A lysine on a surface loop of the target, a phosphopantetheine-binding protein from Pseudomonas, lay where the two chains of an antibody Fv met. The heavy chain faced a charged and polar loop on one side of it, and the light chain faced a partly hydrophobic helical surface on the other. All structures and binding outcomes described here were computed, and none was measured.

Target sequence: MSLESDIQELFIAKLGSAITSKTALTDRLTDIVSLTEIIKSIENKFDVVLSDDMVAQAKTVGSLVTMVEIERDSLGRSGPRQMDY

Starting design: VH: DVQLQESGPSLVKPSQTLSLTCSVTGDSIEDEYWSWIRKFPGNRLEYMGYVSYRGSTLYNPSLKSRISITRDTSKNQYYLDLNSVTTEDTATYYCANIDLDYWGQGTLVTVSA VL: DIVLTQSPATLSVTPGNSVSLSCRASQSINYFLHWYQQKSHESPRLLIKYGRVRASGIPSRFRGRGRGTRFRLSINSVETEDFGMYFCQQDRDWVSTFGGGTKLEIK

This is the structural model for those sequences.
Amino acid sequence: MSLESDIQELFIAKLGSAITSKTALTDRLTDIVSLTEIIKSIENKFDVVLSDDMVAQAKTVGSLVTMVEIERDSLGRSGPRQMDY
Amino acid sequence: DVQLQESGPSLVKPSQTLSLTCSVTGDSIEDEYWSWIRKFPGNRLEYMGYVSYRGSTLYNPSLKSRISITRDTSKNQYYLDLNSVTTEDTATYYCANIDLDYWGQGTLVTVSA
Amino acid sequence: DIVLTQSPATLSVTPGNSVSLSCRASQSINYFLHWYQQKSHESPRLLIKYGRVRASGIPSRFRGRGRGTRFRLSINSVETEDFGMYFCQQDRDWVSTFGGGTKLEIK
Repeated sequence: MSLESDIQELFIAKLGSAITSKTALTDRLTDIVSLTEIIKSIENKFDVVLSDDMVAQAKTVGSLVTMVEIERDSLGRSGPRQMDY
Repeated sequence: DVQLQESGPSLVKPSQTLSLTCSVTGDSIEDEYWSWIRKFPGNRLEYMGYVSYRGSTLYNPSLKSRISITRDTSKNQYYLDLNSVTTEDTATYYCANIDLDYWGQGTLVTVSA
Repeated sequence: DIVLTQSPATLSVTPGNSVSLSCRASQSINYFLHWYQQKSHESPRLLIKYGRVRASGIPSRFRGRGRGTRFRLSINSVETEDFGMYFCQQDRDWVSTFGGGTKLEIK
């Protein structure tokens, strides 16, 4: 339902374990391929772009959720922005 | 809910080691990053460093080899050791998570002869 | 090192009026800038994360904006419980740094 719970479910689906907003991204994800797959799933599901630099700065699942919120708002997903043709 | 509590001595003599404990309740420290921050007289805040859940550390270069942050997962505690203190290390010391949205109440440590 | 410069150092305001606090970074930190309130004898309290996102439980009178090097915290209709110290903090680097603070005091 919420963006946070949807993203947590993507991590749970890959890792099979308890995930919270405080879960550290680096220590639970010892395989860069797994993180790349989860990031791609997030980008596809929420129609956002997460640059490598942004992903590198996300320390926790909660940090990542907030970055997705910001990027969705920047693209007009969560609020009005003037989009000209 | 996560709660953090600092404990340790309030007075330390110059040249000694300042040692503090952070006790965490409501969560395990093993899966998270945990930080120490201090506030000097005059309201200047300094990030000191963290320990990761694997036990890896990152320290503020200004503290170099004087600082050590360790953890004991069986007690759900993490620790700060600051060696060779001077009066300039007088500050209120806080433990916090890596995102700095959960803070302990802080403990004032005075370094005085 | 990334230096955060907060201005003004002190702001005197009558409750009910609005204020704006400034934080400037010595180099771009994207939106990795956070705002904290600290009242006397209390721990810092997170207000705004990532330049503009209110933390849980923070009243809507607190608003943040900015990206890059220039950030502002606005408090609409200041209330008596809002007086205290305000700090900005960056974590674009893993070793975080803080601004020198702005003291918000009653006029």

Binder residues carry the prefix H: or L: and are numbered sequentially along each chain, while target residues have no prefix. The central lysine, Lys59, initially touched H:Ile98 and L:Trp94 and formed a salt bridge with L:Asp91. Each variant was made from, and compared with, the working design, the best obtained up to that point.

The substitution H:Y33D, in CDR-H1, improved predicted engagement and entered the working design. The tyrosine had rested on Ala24 and hydrogen-bonded to Thr26, and the aspartate kept only the bond. H:Asp99 settled against Thr60, while hydrogen bonds to Asp27 and Ser63 were lost elsewhere. A small polar group apparently sufficed beside Thr26, although the contacts did not explain the gain.

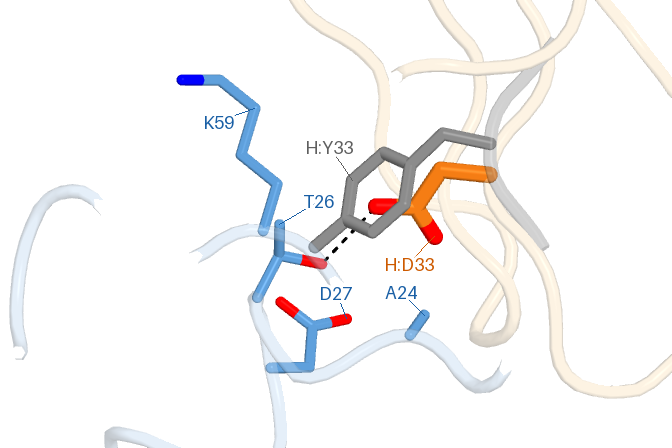
H:Y33D near Ala24, Thr26 and Lys59, with the old side chain in gray, the new one in orange and target residues in blue. In every panel, a dashed line is a polar contact in that particular model; some don't hold up in repeat predictions, and the text doesn't count them.

With L:Y31K and L:R52S, the complex was predicted to form less readily. In CDR-L1, the tyrosine had lain against Ile70, which the lysine only grazed. The serine in CDR-L2 gave up the arginine's marginal contact with the same residue. Poorer cover of this hydrophobic side chain was a plausible cause.

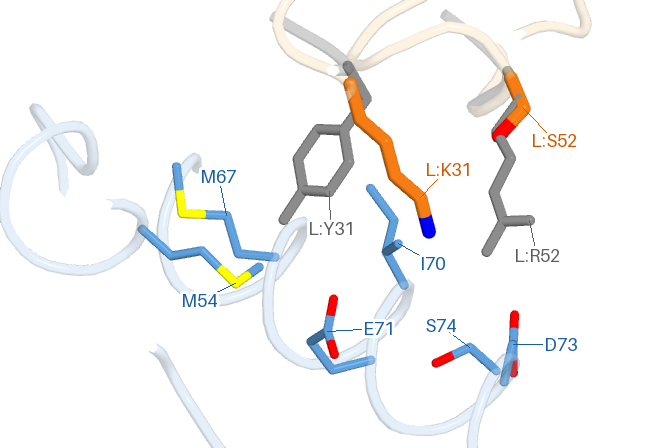
L:Y31K and L:R52S near Ile70, Glu71 and Asp73.

A variant carrying H:D99E and L:Y50Q was expected to hold the target more weakly. The glutamate in CDR-H3 kept the contacts with Thr60 and added a hydrogen bond to Ser63. The glutamine in CDR-L2 bonded to the Ser63 backbone and still touched Thr66 and Ile70, but lost the tyrosine's contact with Met67. Added hydrogen bonds seemed a poor exchange for an aromatic face, though either substitution could have been responsible.

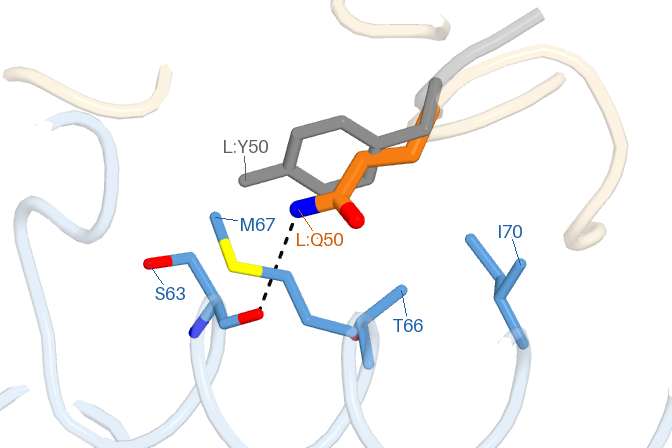
L:Y50Q beside Ser63, Thr66, Met67 and Ile70.

Swapping in H:Y53W, H:S56K, L:Y31N and L:Y50T gave a far weaker predicted binder. No reliable pose emerged, so the new contacts were unknown. The variant had altered the CDR-H2 tyrosine lying across Ala24, Asp27 and Arg28 and a serine near Asp27, while stripping both light-chain rings from Ile70.

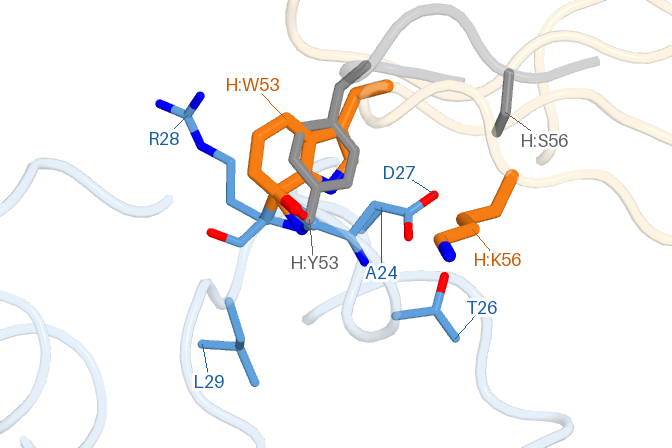
H:Y53W and H:S56K near Ala24, Asp27 and Arg28.

The effect of H:Y102F on modelled engagement was negligible, and the tyrosine stayed. Phenylalanine preserved the CDR-H3 ring's contact with Lys22 but could not hydrogen-bond to it, suggesting that the hydroxyl contributed little.

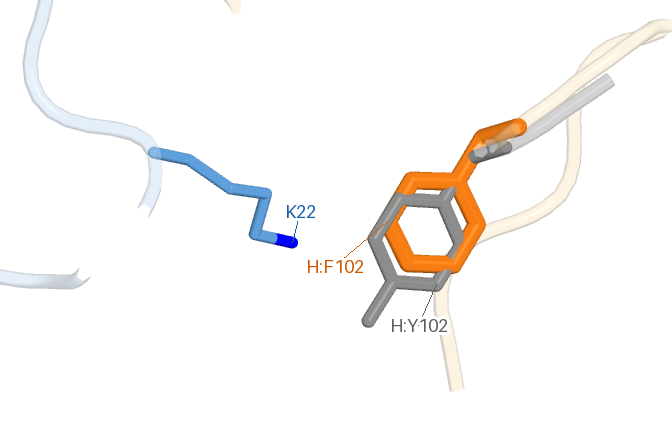
H:Y102F beside Lys22.

Upon substitution with H:D31Y, H:D33W, L:Y50S and L:R52Y, the modelled complex formed far less readily. The variant could not be placed with confidence. A bulky indole had replaced the aspartate bonded to Thr26, and a serine had replaced the ring over Thr66, Met67 and Ile70. Either might have spoiled the fit, but neither was tested alone.

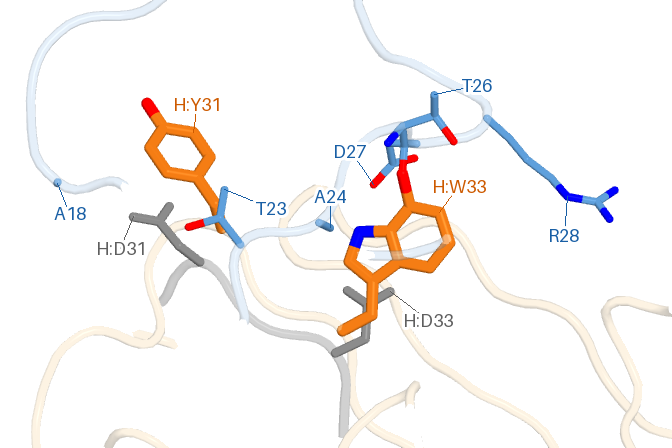
H:D31Y and H:D33W near Ala24, Thr26 and Arg28.

With H:D31R, H:Y102P, L:Y50F and L:D91A, the target was predicted to be held about as tightly, and the working design stood. H:Arg31 retained the main-chain hydrogen bond to Ala24. The proline largely withdrew from Lys22, and the alanine in CDR-L3 surrendered the salt bridge to Lys59. Meanwhile, L:Phe50 extended the ring's contacts to Ser63, and L:Arg67 paired with Glu71. Gains and losses may have cancelled.

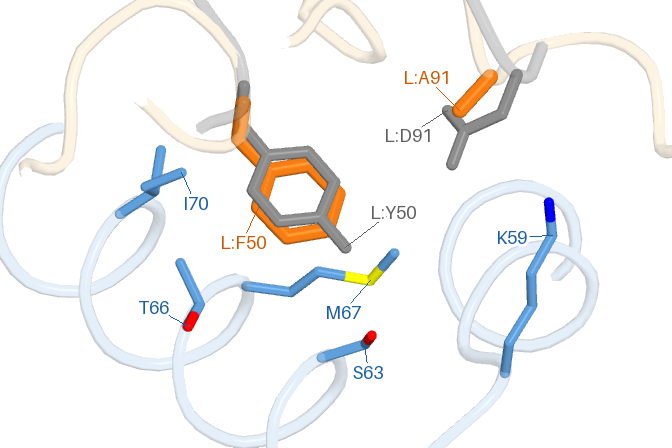
L:Y50F and L:D91A near Lys59, Ser63, Met67 and Ile70.

Introducing H:Y102W with L:Y50F produced a stronger predicted binder, and both were carried forward. Tryptophan lay against Lys22 without the tyrosine's hydrogen bond, and phenylalanine again spanned Ser63, Thr66, Met67 and Ile70. Salt bridges appeared from H:Asp99 to Lys22 and from L:Arg67 to Glu71. Nonpolar ring faces plausibly suited both the lysine's methylene chain and the helical patch, but their separate contributions were unresolved.

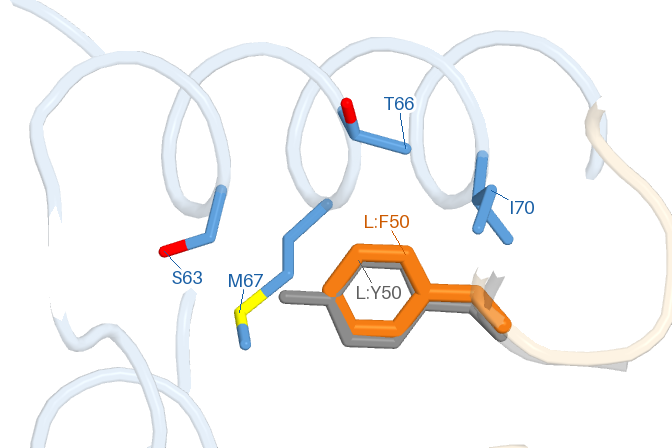
L:Y50F beside Ser63, Thr66, Met67 and Ile70.

H:Y53D left computed engagement comparable and was not retained. The tyrosine had contacted Ala24, Asp27 and Arg28 and hydrogen-bonded to the loop's backbone. The aspartate kept only the contact with Ala24 and brought its negative charge near Asp27. That this cost so little suggested the ring was dispensable.

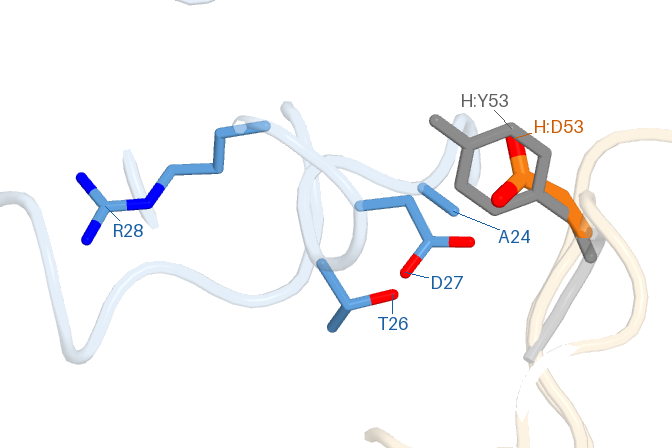
H:Y53D near Ala24, Asp27 and Arg28.

Upon introduction of H:D99T, H:D101G, L:K49G and L:V53T, the complex was expected to form far less readily. No dependable pose was found. Both CDR-H3 aspartates had been paired with Lys22, so their removal may have left its charge uncompensated. The variant also made a polar residue of the valine on Thr66 and Ile70, and removed a framework lysine that skimmed Thr66.

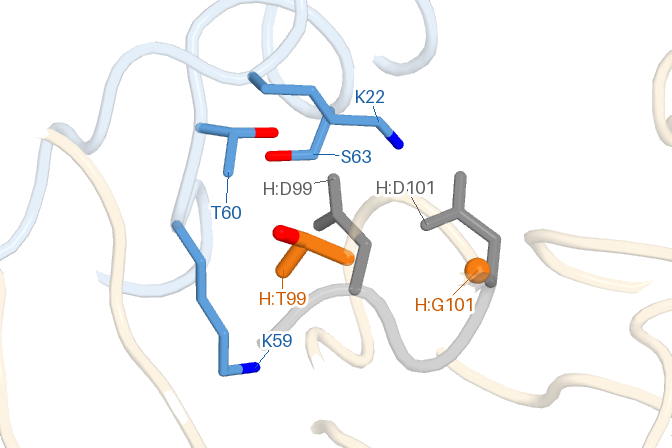
H:D99T and H:D101G near Lys22, Lys59 and Thr60, with the variant superimposed on the earlier design's pose.

The combination of H:D31Y, H:E32M, H:Y53D and H:R54S was predicted to hold the target more tightly and became the working design. H:Tyr31 kept the main-chain bond to Ala24 and added contact with Arg28, while methionine took the glutamate's place against Lys22. H:Asp53 now formed a salt bridge with Arg28, and H:Ser54 hydrogen-bonded to Asp27, where the arginine had rested while bonding to Thr30. H:Asp99 lost its pairing with Lys22. Since H:Y53D alone had been neutral, its new neighbors may have helped it find Arg28.

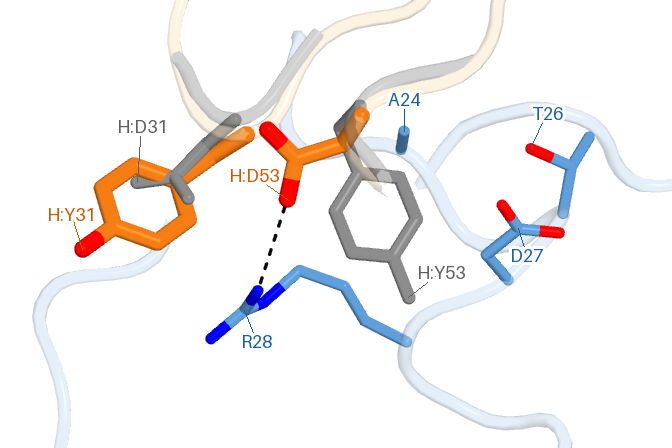
H:Y53D and H:D31Y near Ala24, Asp27 and Arg28.

Swapping in H:D99Y left a much weaker predicted binder. The aspartate had fitted against Thr60 and hydrogen-bonded to it, whereas the tyrosine yielded no credible pose. This single substitution implied that the position needed a compact side chain, a negative charge, or both.

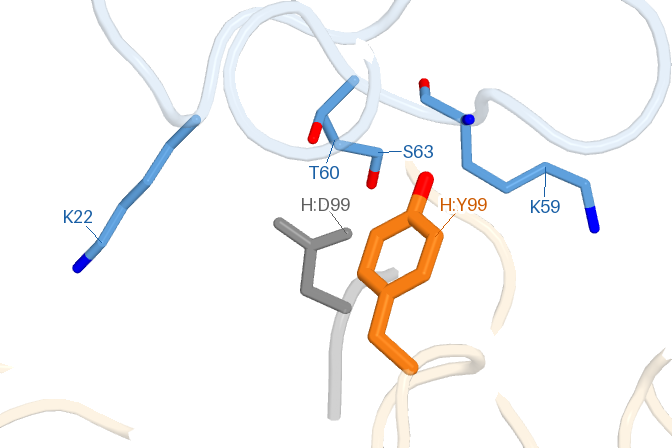
H:D99Y near Lys22, Lys59, Thr60 and Ser63.

L:Y31R sharply reduced modelled engagement. The tyrosine had touched Ile70 and hydrogen-bonded to Glu71. Arginine still touched Ile70, formed a salt bridge with Glu71 and bonded to Ser74, so the contacts did not account for the loss. As lysine and asparagine had also appeared here in poorer variants, the ring itself may have mattered.

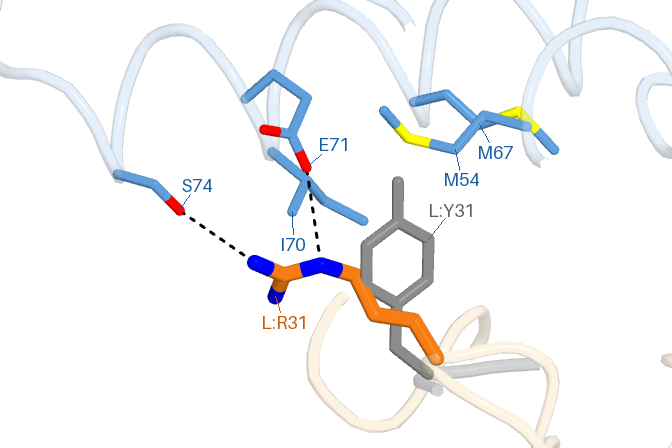
L:Y31R near Ile70, Glu71 and Ser74.

With H:I98W and L:R92Y, the complex was predicted to form much less readily. Tryptophan maintained the isoleucine's contact with Lys59 and added a backbone hydrogen bond. In CDR-L3, tyrosine kept the backbone bond to Gln57 but replaced the salt bridge to the target's Asp53 with a hydrogen bond and packing. Lost charge pairing or crowding at the center could have been responsible.

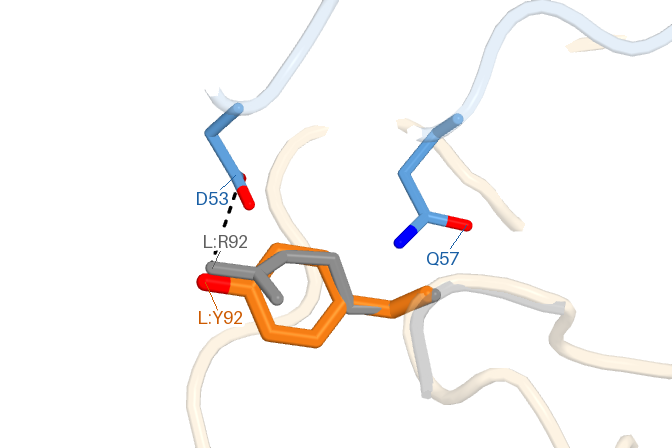
L:R92Y beside the target's Asp53 and Gln57.

A variant bearing H:D53W and H:I98Y was expected to hold the target far more weakly. Tryptophan spread over Ala24, Asp27 and Arg28 at the expense of the salt bridge. Tyrosine touched Thr26 as well as Lys59, while adjacent H:Asp99 regained Lys22 but lost its packing on Thr60. The larger residues may have disturbed the fit of the loops.

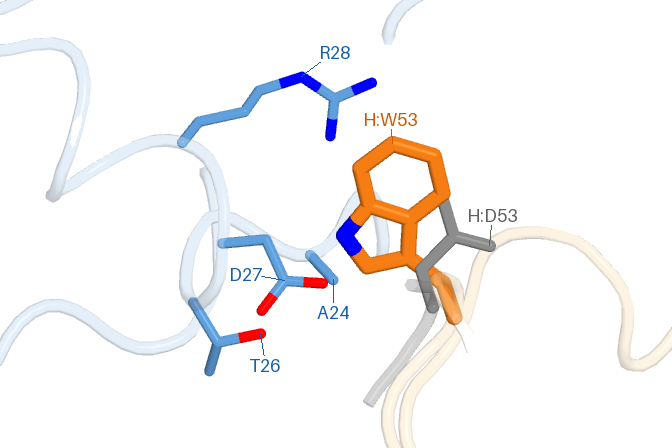
H:D53W near Ala24, Asp27 and Arg28.

Introducing H:S56A, H:I98F, H:D99E and L:K49R gave a far weaker computed binder. The alanine and arginine lost their predecessors' faint contacts with Asp27 and Thr66, respectively. Phenylalanine stayed against Lys59, and glutamate held Thr60 while pairing with Lys22. The contacts offered little explanation, although every variant with an aromatic residue at H:98 had now fared badly.

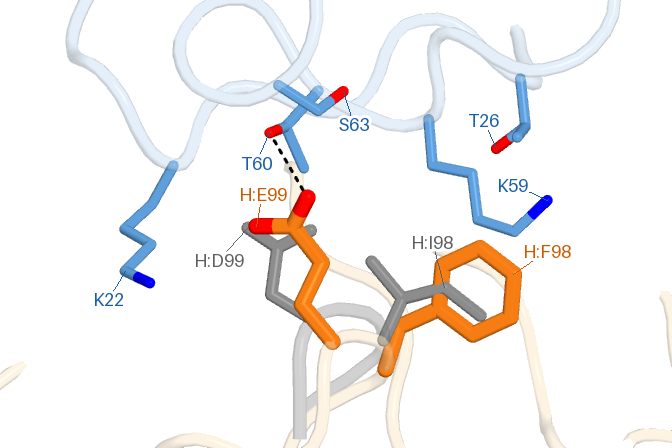
H:D99E and H:I98F near Lys22, Lys59 and Thr60.

The best design overall combined H:D31Y, H:E32M, H:Y33D, H:Y53D, H:R54S, H:Y102W and L:Y50F. Its predicted binding was far better than that of the starting design, and its interface was modelled with moderate confidence.

Final design: VH: DVQLQESGPSLVKPSQTLSLTCSVTGDSIEYMDWSWIRKFPGNRLEYMGYVSDSGSTLYNPSLKSRISITRDTSKNQYYLDLNSVTTEDTATYYCANIDLDWWGQGTLVTVSA VL: DIVLTQSPATLSVTPGNSVSLSCRASQSINYFLHWYQQKSHESPRLLIKFGRVRASGIPSRFRGRGRGTRFRLSINSVETEDFGMYFCQQDRDWVSTFGGGTKLEIK

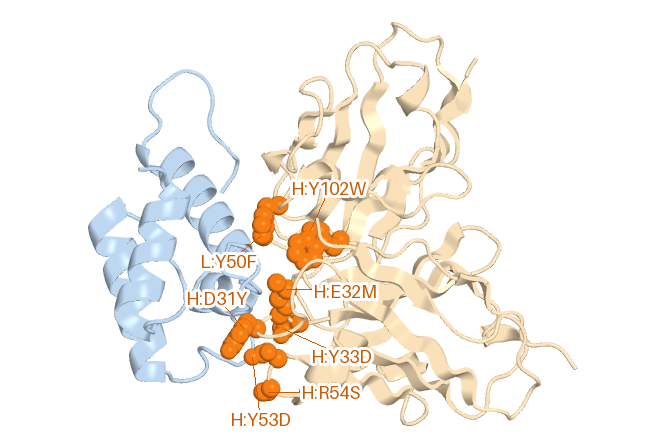
The whole final complex, with the target in pale blue, the binder in pale orange and side chains that differ from the start as orange spheres.

The predictions favored aromatic and hydrophobic cover for the helical patch around Thr66, Met67 and Ile70, supplied by L:Tyr31, L:Phe32, L:Phe50 and L:Val53, with L:Arg92 paired to the target's Asp53. At the center they favored modestly sized side chains, with H:Ile98 against Lys59 and H:Asp99 bonded to Thr60. Lys22 was accommodated by the nonpolar surfaces of H:Met32 and H:Trp102 and the charge of H:Asp101. The rest of that loop suited small polar partners, namely H:Asp33 for Thr26, H:Ser54 for Asp27 and H:Asp53 for Arg28, with H:Tyr31 alongside.

The clearest substitutions to avoid were tyrosine at H:99 and arginine at L:31, each heavily penalized on its own. Aromatic residues at H:98, tryptophan at H:33 or H:53, and nonaromatic polar residues at L:50 were also disfavored, though seen only in combinations. In these predictions, an added hydrogen bond or salt bridge was no assurance of tighter binding.